The target is the flagellar secretion chaperone FliS from Gammaproteobacteria.

Target sequence: MNAQVALRGYNNVKVDAGVAGASAHGLIQMLYDGLLERMAQLKGAIEQKNIELKHLKVNQATSIVLGLREALDSNQGDELAARLDSLYDYIQRQLWKAHVNDSPEVVDECVTLVVEISSAWREISSNAH

Starting minibinder sequence: DEELSEEEVLELAKKLLREAREIASDPSGLSPEEKLRKLREFMEENIELFARIVEQYEESGKFDELLDSPFYRKIVKIFAGFRRLLSS

Here is the predicted structure of the unmutated complex.
Amino acid sequence: MNAQVALRGYNNVKVDAGVAGASAHGLIQMLYDGLLERMAQLKGAIEQKNIELKHLKVNQATSIVLGLREALDSNQGDELAARLDSLYDYIQRQLWKAHVNDSPEVVDECVTLVVEISSAWREISSNAH
Amino acid sequence: DEELSEEEVLELAKKLLREAREIASDPSGLSPEEKLRKLREFMEENIELFARIVEQYEESGKFDELLDSPFYRKIVKIFAGFRRLLSS
Repeated sequence: MNAQVALRGYNNVKVDAGVAGASAHGLIQMLYDGLLERMAQLKGAIEQKNIELKHLKVNQATSIVLGLREALDSNQGDELAARLDSLYDYIQRQLWKAHVNDSPEVVDECVTLVVEISSAWREISSNAH
Repeated sequence: DEELSEEEVLELAKKLLREAREIASDPSGLSPEEKLRKLREFMEENIELFARIVEQYEESGKFDELLDSPFYRKIVKIFAGFRRLLSS
């Protein structure tokens, strides 16, 4: 799936999305923030050629994406959940590609996607008030 | 709220998953809609438990320790169990 098409679909349904409970919303936001931070650290590790830190940070980032995929997006409804799952799958594959190819540019692509998803998530909760 | 230990969270999450599996497997109990509602309620309780302990780790600057721990892998696996029940 094209990542920008999936992002547009996610943004278009944000008004109709059910509001997650306060605990679920906060958890998802903490996971997005943690993911962004680990991807920045992964990029730094690639640039510094720090193999051990690179492995650690790609594994931590992947663990966060897995948590988002497996546990938390089931609360979004079937159509939206499928679109988010495809985005998370793409991000996982691209993080691995960035790690294998030592490509900070691929990390930057992942960061852009997560920023967009995180921003849309934050707006959904704000508008529900 | 009070701090929760990883062991307490895992035990509560495992208990909730067992109860959810019992609801899902009872052929004579609830309508499919009622089963789905109860499963989502158990999932919401698990999310609240996880949110509290993640918040504790984040506030203390220990998020890396959480991500590196066997606890994170175990709790995500329990959530995957819930996801499978909700999709069945």

All structures and binding changes described here are a computational model's predictions, not observations.

The first trial puts V54I and V76I into the starting binder, and what they do is sharply reduce predicted binding. V54, in helix 2, rests against the target's L27 and M30, while V76, in helix 4, meets the target's L66 and E70. The variant has no reliable bound arrangement. Isoleucine adds just one carbon, so at least one site may be a tight fit. The starting design remains the template, the best design so far and the basis of the next trial.

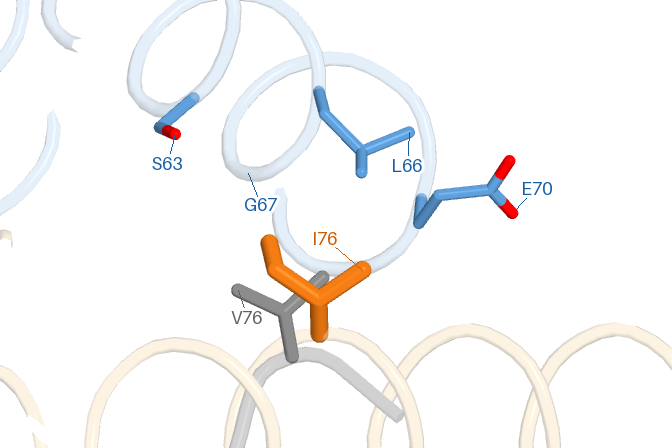
V76I overlaid on the earlier pose near S63, L66, G67 and E70, with the old side chain gray, the new one orange and target residues blue. Only one of the repeated predictions is pictured each time, with dashes for its possible hydrogen bonds; the text follows the consensus of the predictions, so the two can differ.

A51V, in the binder's helix 2, greatly weakens predicted binding. Alanine touches the target's S23, whereas valine reaches the target's L27. Meanwhile, binder I47 picks up S23 and binder V54 loses L27. A new hydrophobic contact can come at a neighbor's expense, and this position probably has little spare room. The template keeps A51.

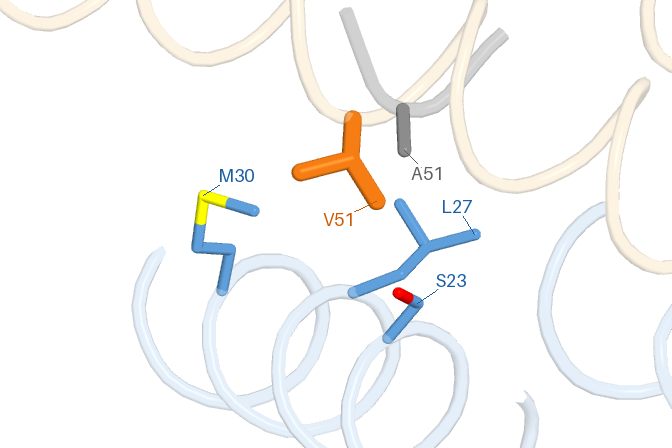
A51V beside the target's S23, L27 and M30.

Taken on its own, Y72M appears to strongly disfavor binding in the model. The tyrosine, in helix 4, lies against the target's S63 and hydrogen-bonds to its backbone. Methionine has neither a rigid ring nor a hydrogen-bond donor in its side chain, which may be why the variant cannot be placed with confidence. Y72 stays.

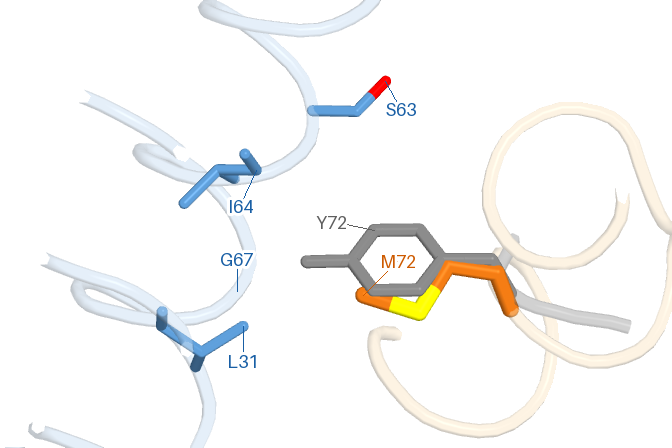
Y72M overlaid on the earlier pose, near the target's L31, S63, I64 and G67.

As for predicted binding, the next variant, I47A, is badly impaired. I47 extends from helix 2 to the target's A24, and with alanine the modelled complex becomes uncertain. Such a short side chain probably leaves a gap where there was nonpolar contact. The substitution is dropped.

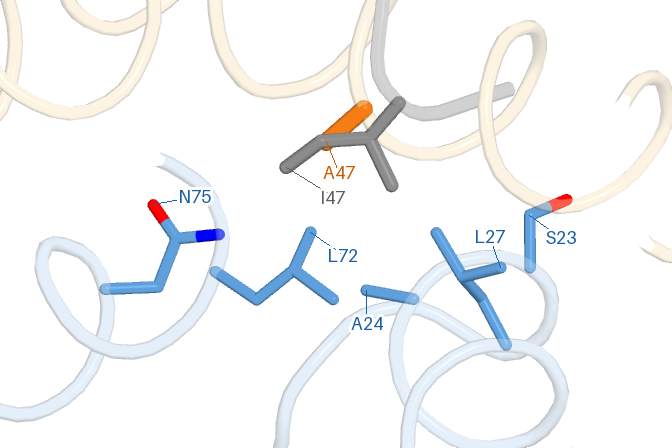
I47A overlaid on the earlier pose, near the target's S23, A24 and L27.

A quick pass on R83E suggests that it hurts predicted binding severely. R83, in helix 4, lies along the target's E70 and forms a salt bridge with it. Glutamate would turn that attraction into repulsion, a likely reason that no convincing complex emerges. The template keeps its arginine.

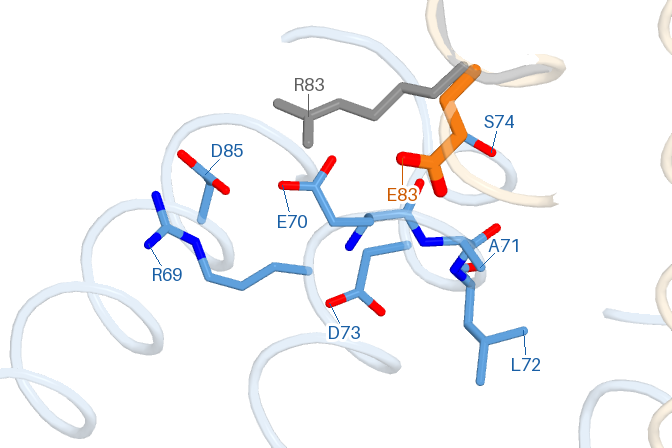
R83E overlaid on the earlier pose, near the target's E70, D73 and D85.

Calculations indicate that I47M with F50M strongly disfavors complex formation. In the template, these helix 2 residues touch the target's A24 and L27, respectively. The pair exchanges a branched side chain and an aromatic ring for flexible chains, and the binder's placement becomes unreliable. This trial cannot tell whether one substitution or the combination is responsible, and the pair is set aside.

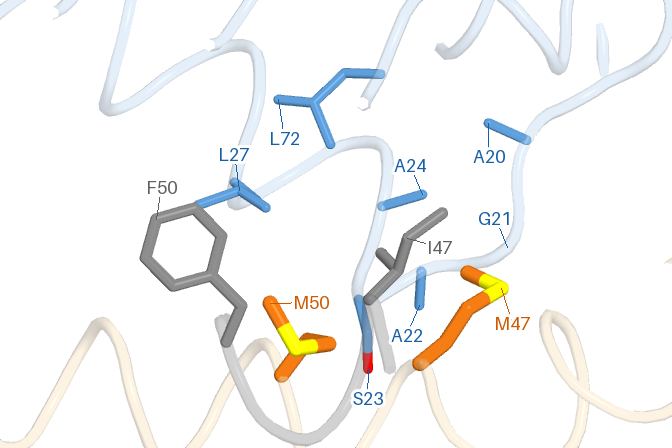
I47M and F50M overlaid on the earlier pose, near the target's S23, A24 and L27.

What E55K and D68I do together is cut predicted binding steeply. E55, in helix 2, touches the target's M30, and D68, in helix 3, hydrogen-bonds to the target's Q60. Lysine reverses a charge and isoleucine cannot make that hydrogen bond. Either could account for the lack of a well-defined complex, and neither is kept.

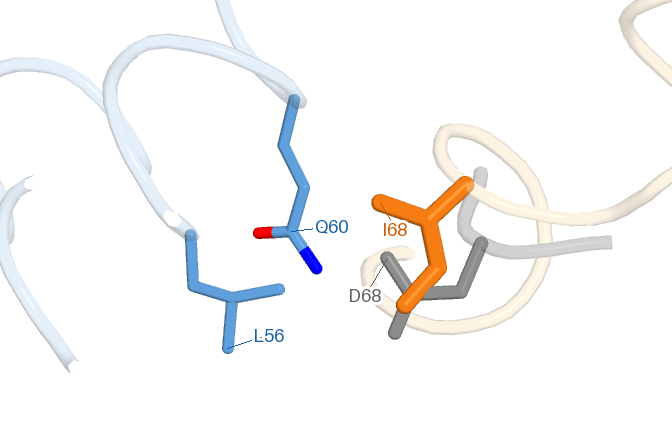
D68I overlaid on the earlier pose, near the target's L56 and Q60.

I47Q in the binder greatly weakens computed binding. It puts a polar amide where isoleucine meets the methyl group of the target's A24, and the model finds no dependable way to dock it. Together with I47A, this suggests that the site needs both reach and nonpolar character. The template is unchanged.

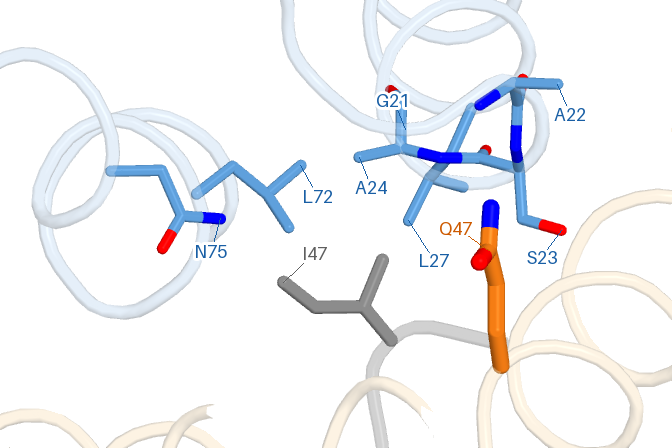
I47Q overlaid on the earlier pose, near the target's S23, A24 and L27.

Taken as a pair, D64Y and R83D appear to disfavor predicted binding heavily. D64, in helix 3, forms salt bridges with the target's R38 and K57, while R83 pairs with the target's E70. The variant gives up charge pairing at both sites and has no trustworthy pose. This agrees with R83E but says little about D64Y alone. Both are discarded.

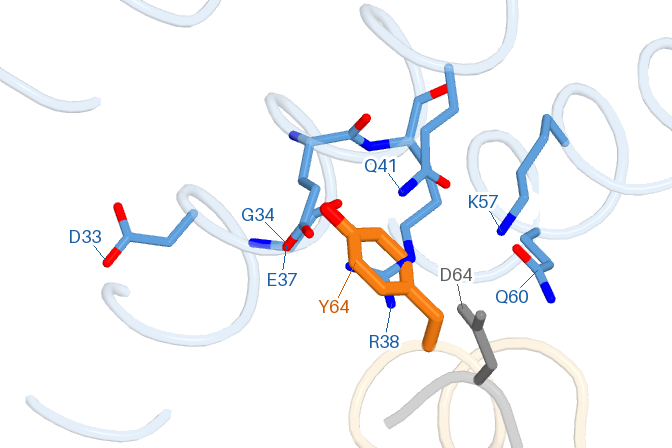
D64Y overlaid on the earlier pose, near the target's R38, K57 and Q60.

In terms of predicted binding, the L67M variant is much impaired. L67, in helix 3, nestles among the target's R38, Q60 and I64. Methionine is also hydrophobic, yet it leaves the binding mode unresolved. Leucine's compact, branched shape may suit this spot in a way that a linear chain does not. L67 is retained.

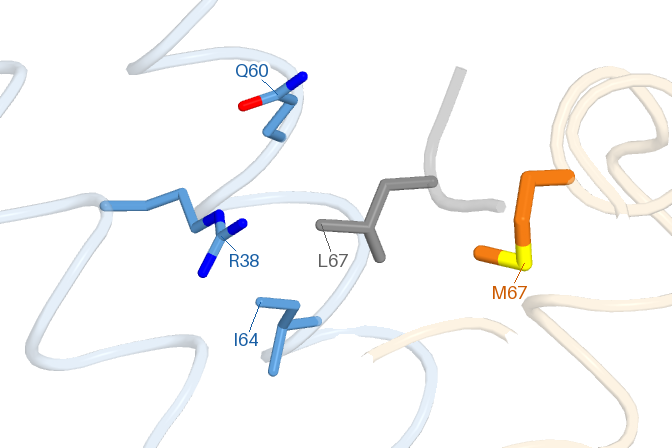
L67M overlaid on the earlier pose, near the target's R38, Q60 and I64.

A quick look at F79L, in helix 4, suggests that it helps predicted binding. Phenylalanine touches the target's A71, while leucine leans on the neighboring E70. Binder M43 gains contact with the target's S74, and binder R83 stops lying along E70 but keeps that salt bridge and adds one to the target's D73. The smaller side chain may let the helix settle better beside this acidic stretch. The F79L variant becomes the template.

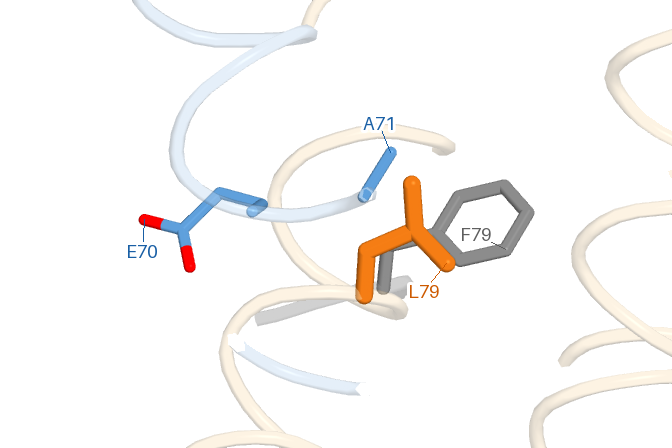
F79L beside the target's E70 and A71.

Calculations indicate that R83F strongly disfavors formation of the complex. In the new template, R83 makes salt bridges with the target's E70, D73 and D85. Phenylalanine offers bulk without charge, and the binder no longer docks convincingly. Since neutral and acidic replacements alike fare poorly, the positive charge probably matters. R83 stays.

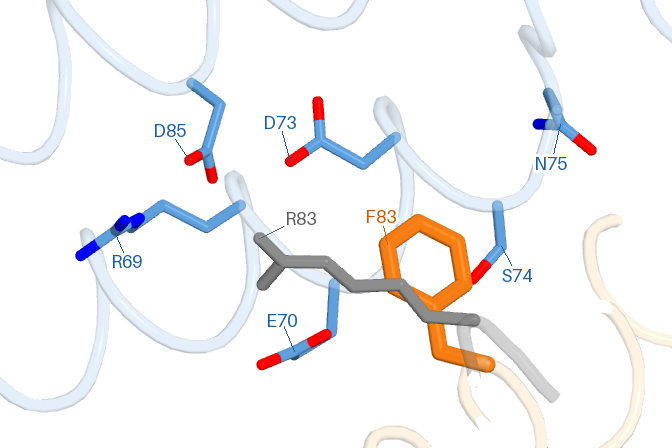
R83F overlaid on the earlier pose, near the target's E70, D73 and D85.

What D64Q and D68Y do in combination is markedly reduce modelled binding. Glutamine lacks the charge that D64 presents to the target's R38 and K57, and tyrosine puts a large ring where D68 hydrogen-bonds to the target's Q60. No clear binding mode remains. The loss of acidic groups from helix 3 is a plausible cause, though their roles cannot be separated here. Neither substitution is adopted.

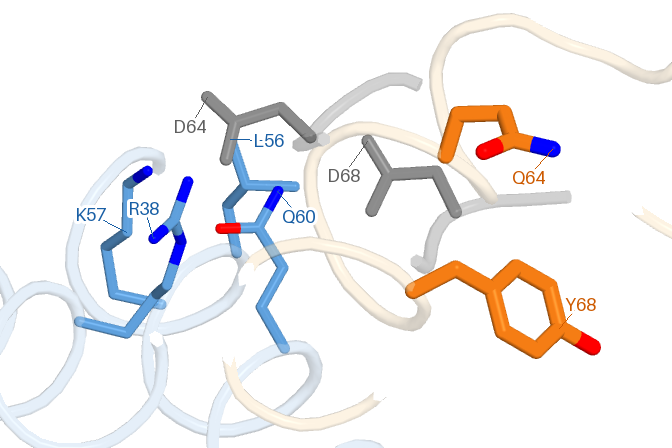
D64Q and D68Y overlaid on the earlier pose, near the target's R38, K57 and Q60.

F63H and D64Y, adjacent in the binder's helix 3, greatly weaken predicted binding. F63 covers the target's G34 and I64, a nonpolar surface that may suit histidine less well, and tyrosine again removes D64's charge. The resulting complex is uncertain. Every replacement of D64 has fared badly, but always alongside another substitution. The template stays as it is.

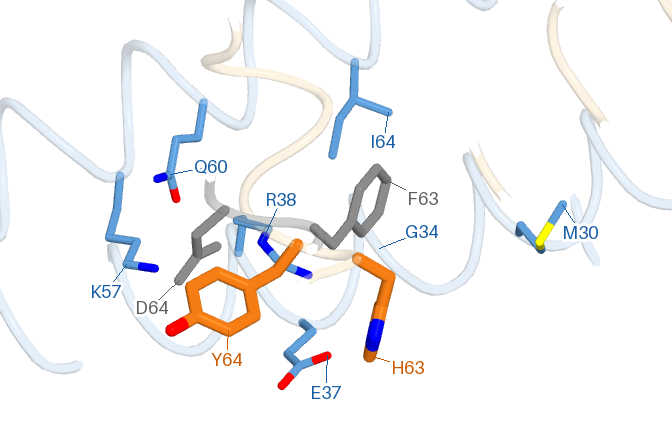
F63H and D64Y overlaid on the earlier pose, near the target's G34, R38, K57 and I64.

Taken together, M43K and Y72W appear to favor binding in the model. In helix 2, methionine's contact with the target's S74 gives way to hydrogen bonds from lysine to the backbone of the target's A71 and L72. Tryptophan preserves tyrosine's hydrogen bond to the backbone of the target's S63 and reaches the target's L31. Unlike the methionine tried there earlier, it keeps both a ring and a donor.

Elsewhere, binder R40 takes over the salt bridge to the target's D73 from R83. Binder F63 and D64 gain contacts with the target's R38 and Q60, respectively, while binder F50 loses the target's L27. Both substitutions make chemical sense, but neither can be credited alone, and both enter the template.

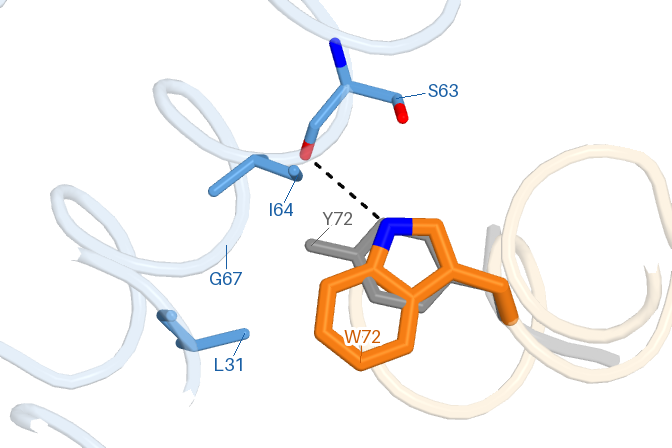
Y72W beside the target's L31, S63, I64 and G67.

Binding-wise, the A51N variant is predicted to be severely impaired. A51 now touches the target's L27, and with the larger, polar asparagine there, the model cannot settle on a complex. As valine also does poorly, limited space is the simplest explanation for both results. Alanine is kept.

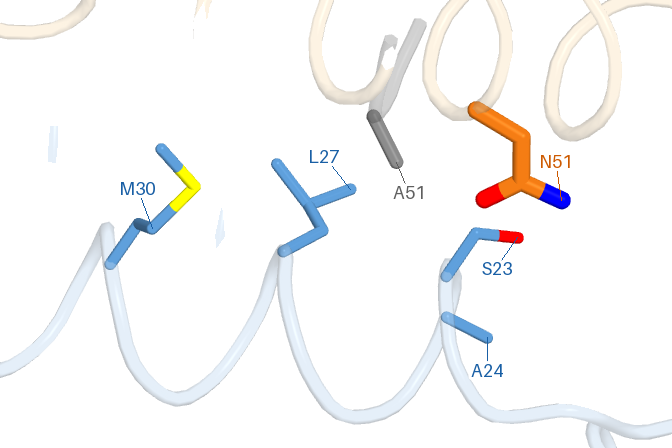
A51N overlaid on the earlier pose, near the target's S23, L27 and M30.

A quick pass on D68F suggests that it hurts predicted binding considerably. Aspartate's hydrogen bond to the target's Q60 is replaced by ring contacts with the target's L56, N59 and Q60. Binder L36 gains the target's N75, but binder D64 loses its own hydrogen bond to Q60. The broader contact apparently cannot make up for the lost polar interactions, in line with the earlier variants carrying D68I or D68Y. D68 remains.

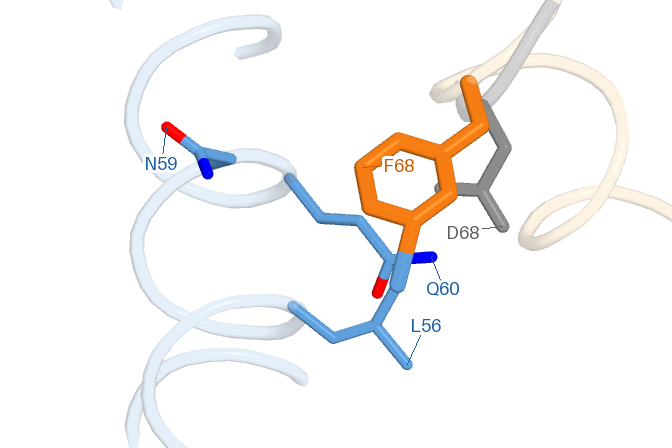
D68F beside the target's L56, N59 and Q60.

Calculations indicate that I47M favors complex formation. Isoleucine touches the target's A24, while methionine keeps that contact and extends to the target's L27 and I28. Binder E55 also gains the target's G21, although binder D64 loses its hydrogen bond to the target's Q60. Methionine seems to supply the nonpolar reach that alanine and glutamine lack. Its earlier poor showing came with F50M and in a different template, so either difference could explain the contrast. I47M is carried forward.

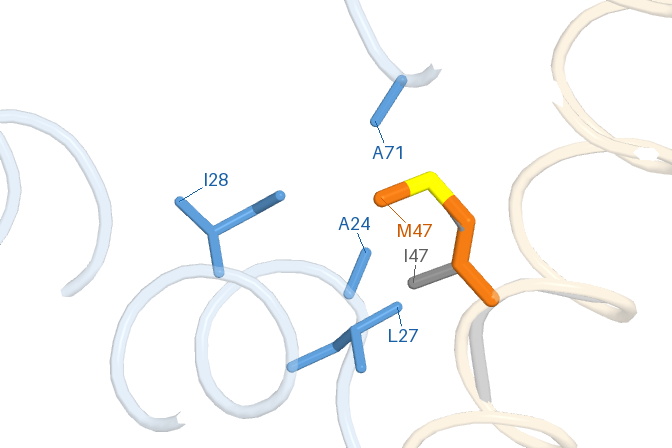
I47M beside the target's A24, L27, I28 and A71, with the old binder overlaid on the new pose.

The best design overall combines M43K, I47M, Y72W and F79L. It is predicted to bind far better than the starting design, and its interface is modelled with confidence.

Final sequence: DEELSEEEVLELAKKLLREAREIASDPSGLSPEEKLRKLREFKEENMELFARIVEQYEESGKFDELLDSPFWRKIVKILAGFRRLLSS

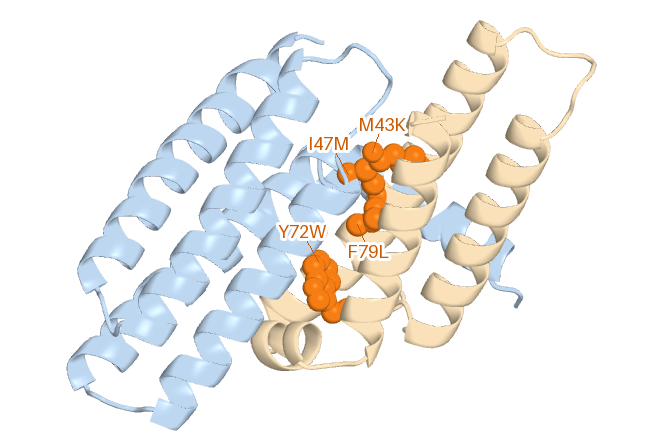
The final complex, with the target pale blue, the binder pale orange and the side chains that differ from the start as orange spheres.

For FliS, the predictions favor closely fitted nonpolar side chains flanked by matching charges. Along the target's A24, L27, I28 and M30, they favor a long hydrophobic residue at binder position 47 and a small alanine at 51. Binder L67 suits the surface around the target's I64, and position 72 seems to want an aromatic donor for the backbone of the target's S63, with tryptophan also reaching L31. Near the target's E70, leucine is preferred to phenylalanine at binder position 79. Binder V54, F63 and V76 complete the nonpolar surface, though they were only varied in pairs of substitutions.

On the polar side, the predictions favor binder R83 facing the target's E70 and D85, and binder D68 hydrogen-bonding to the target's Q60. With less direct support, they favor binder D64 facing the target's R38 and K57, and binder K43 reaching the backbone of the target's A71 and L72. They argue against removing or reversing the charge at 83, enlarging 51, making 47 short or polar, putting methionine at 67 or 72, and trading the hydrogen bond at 68 for hydrophobic bulk.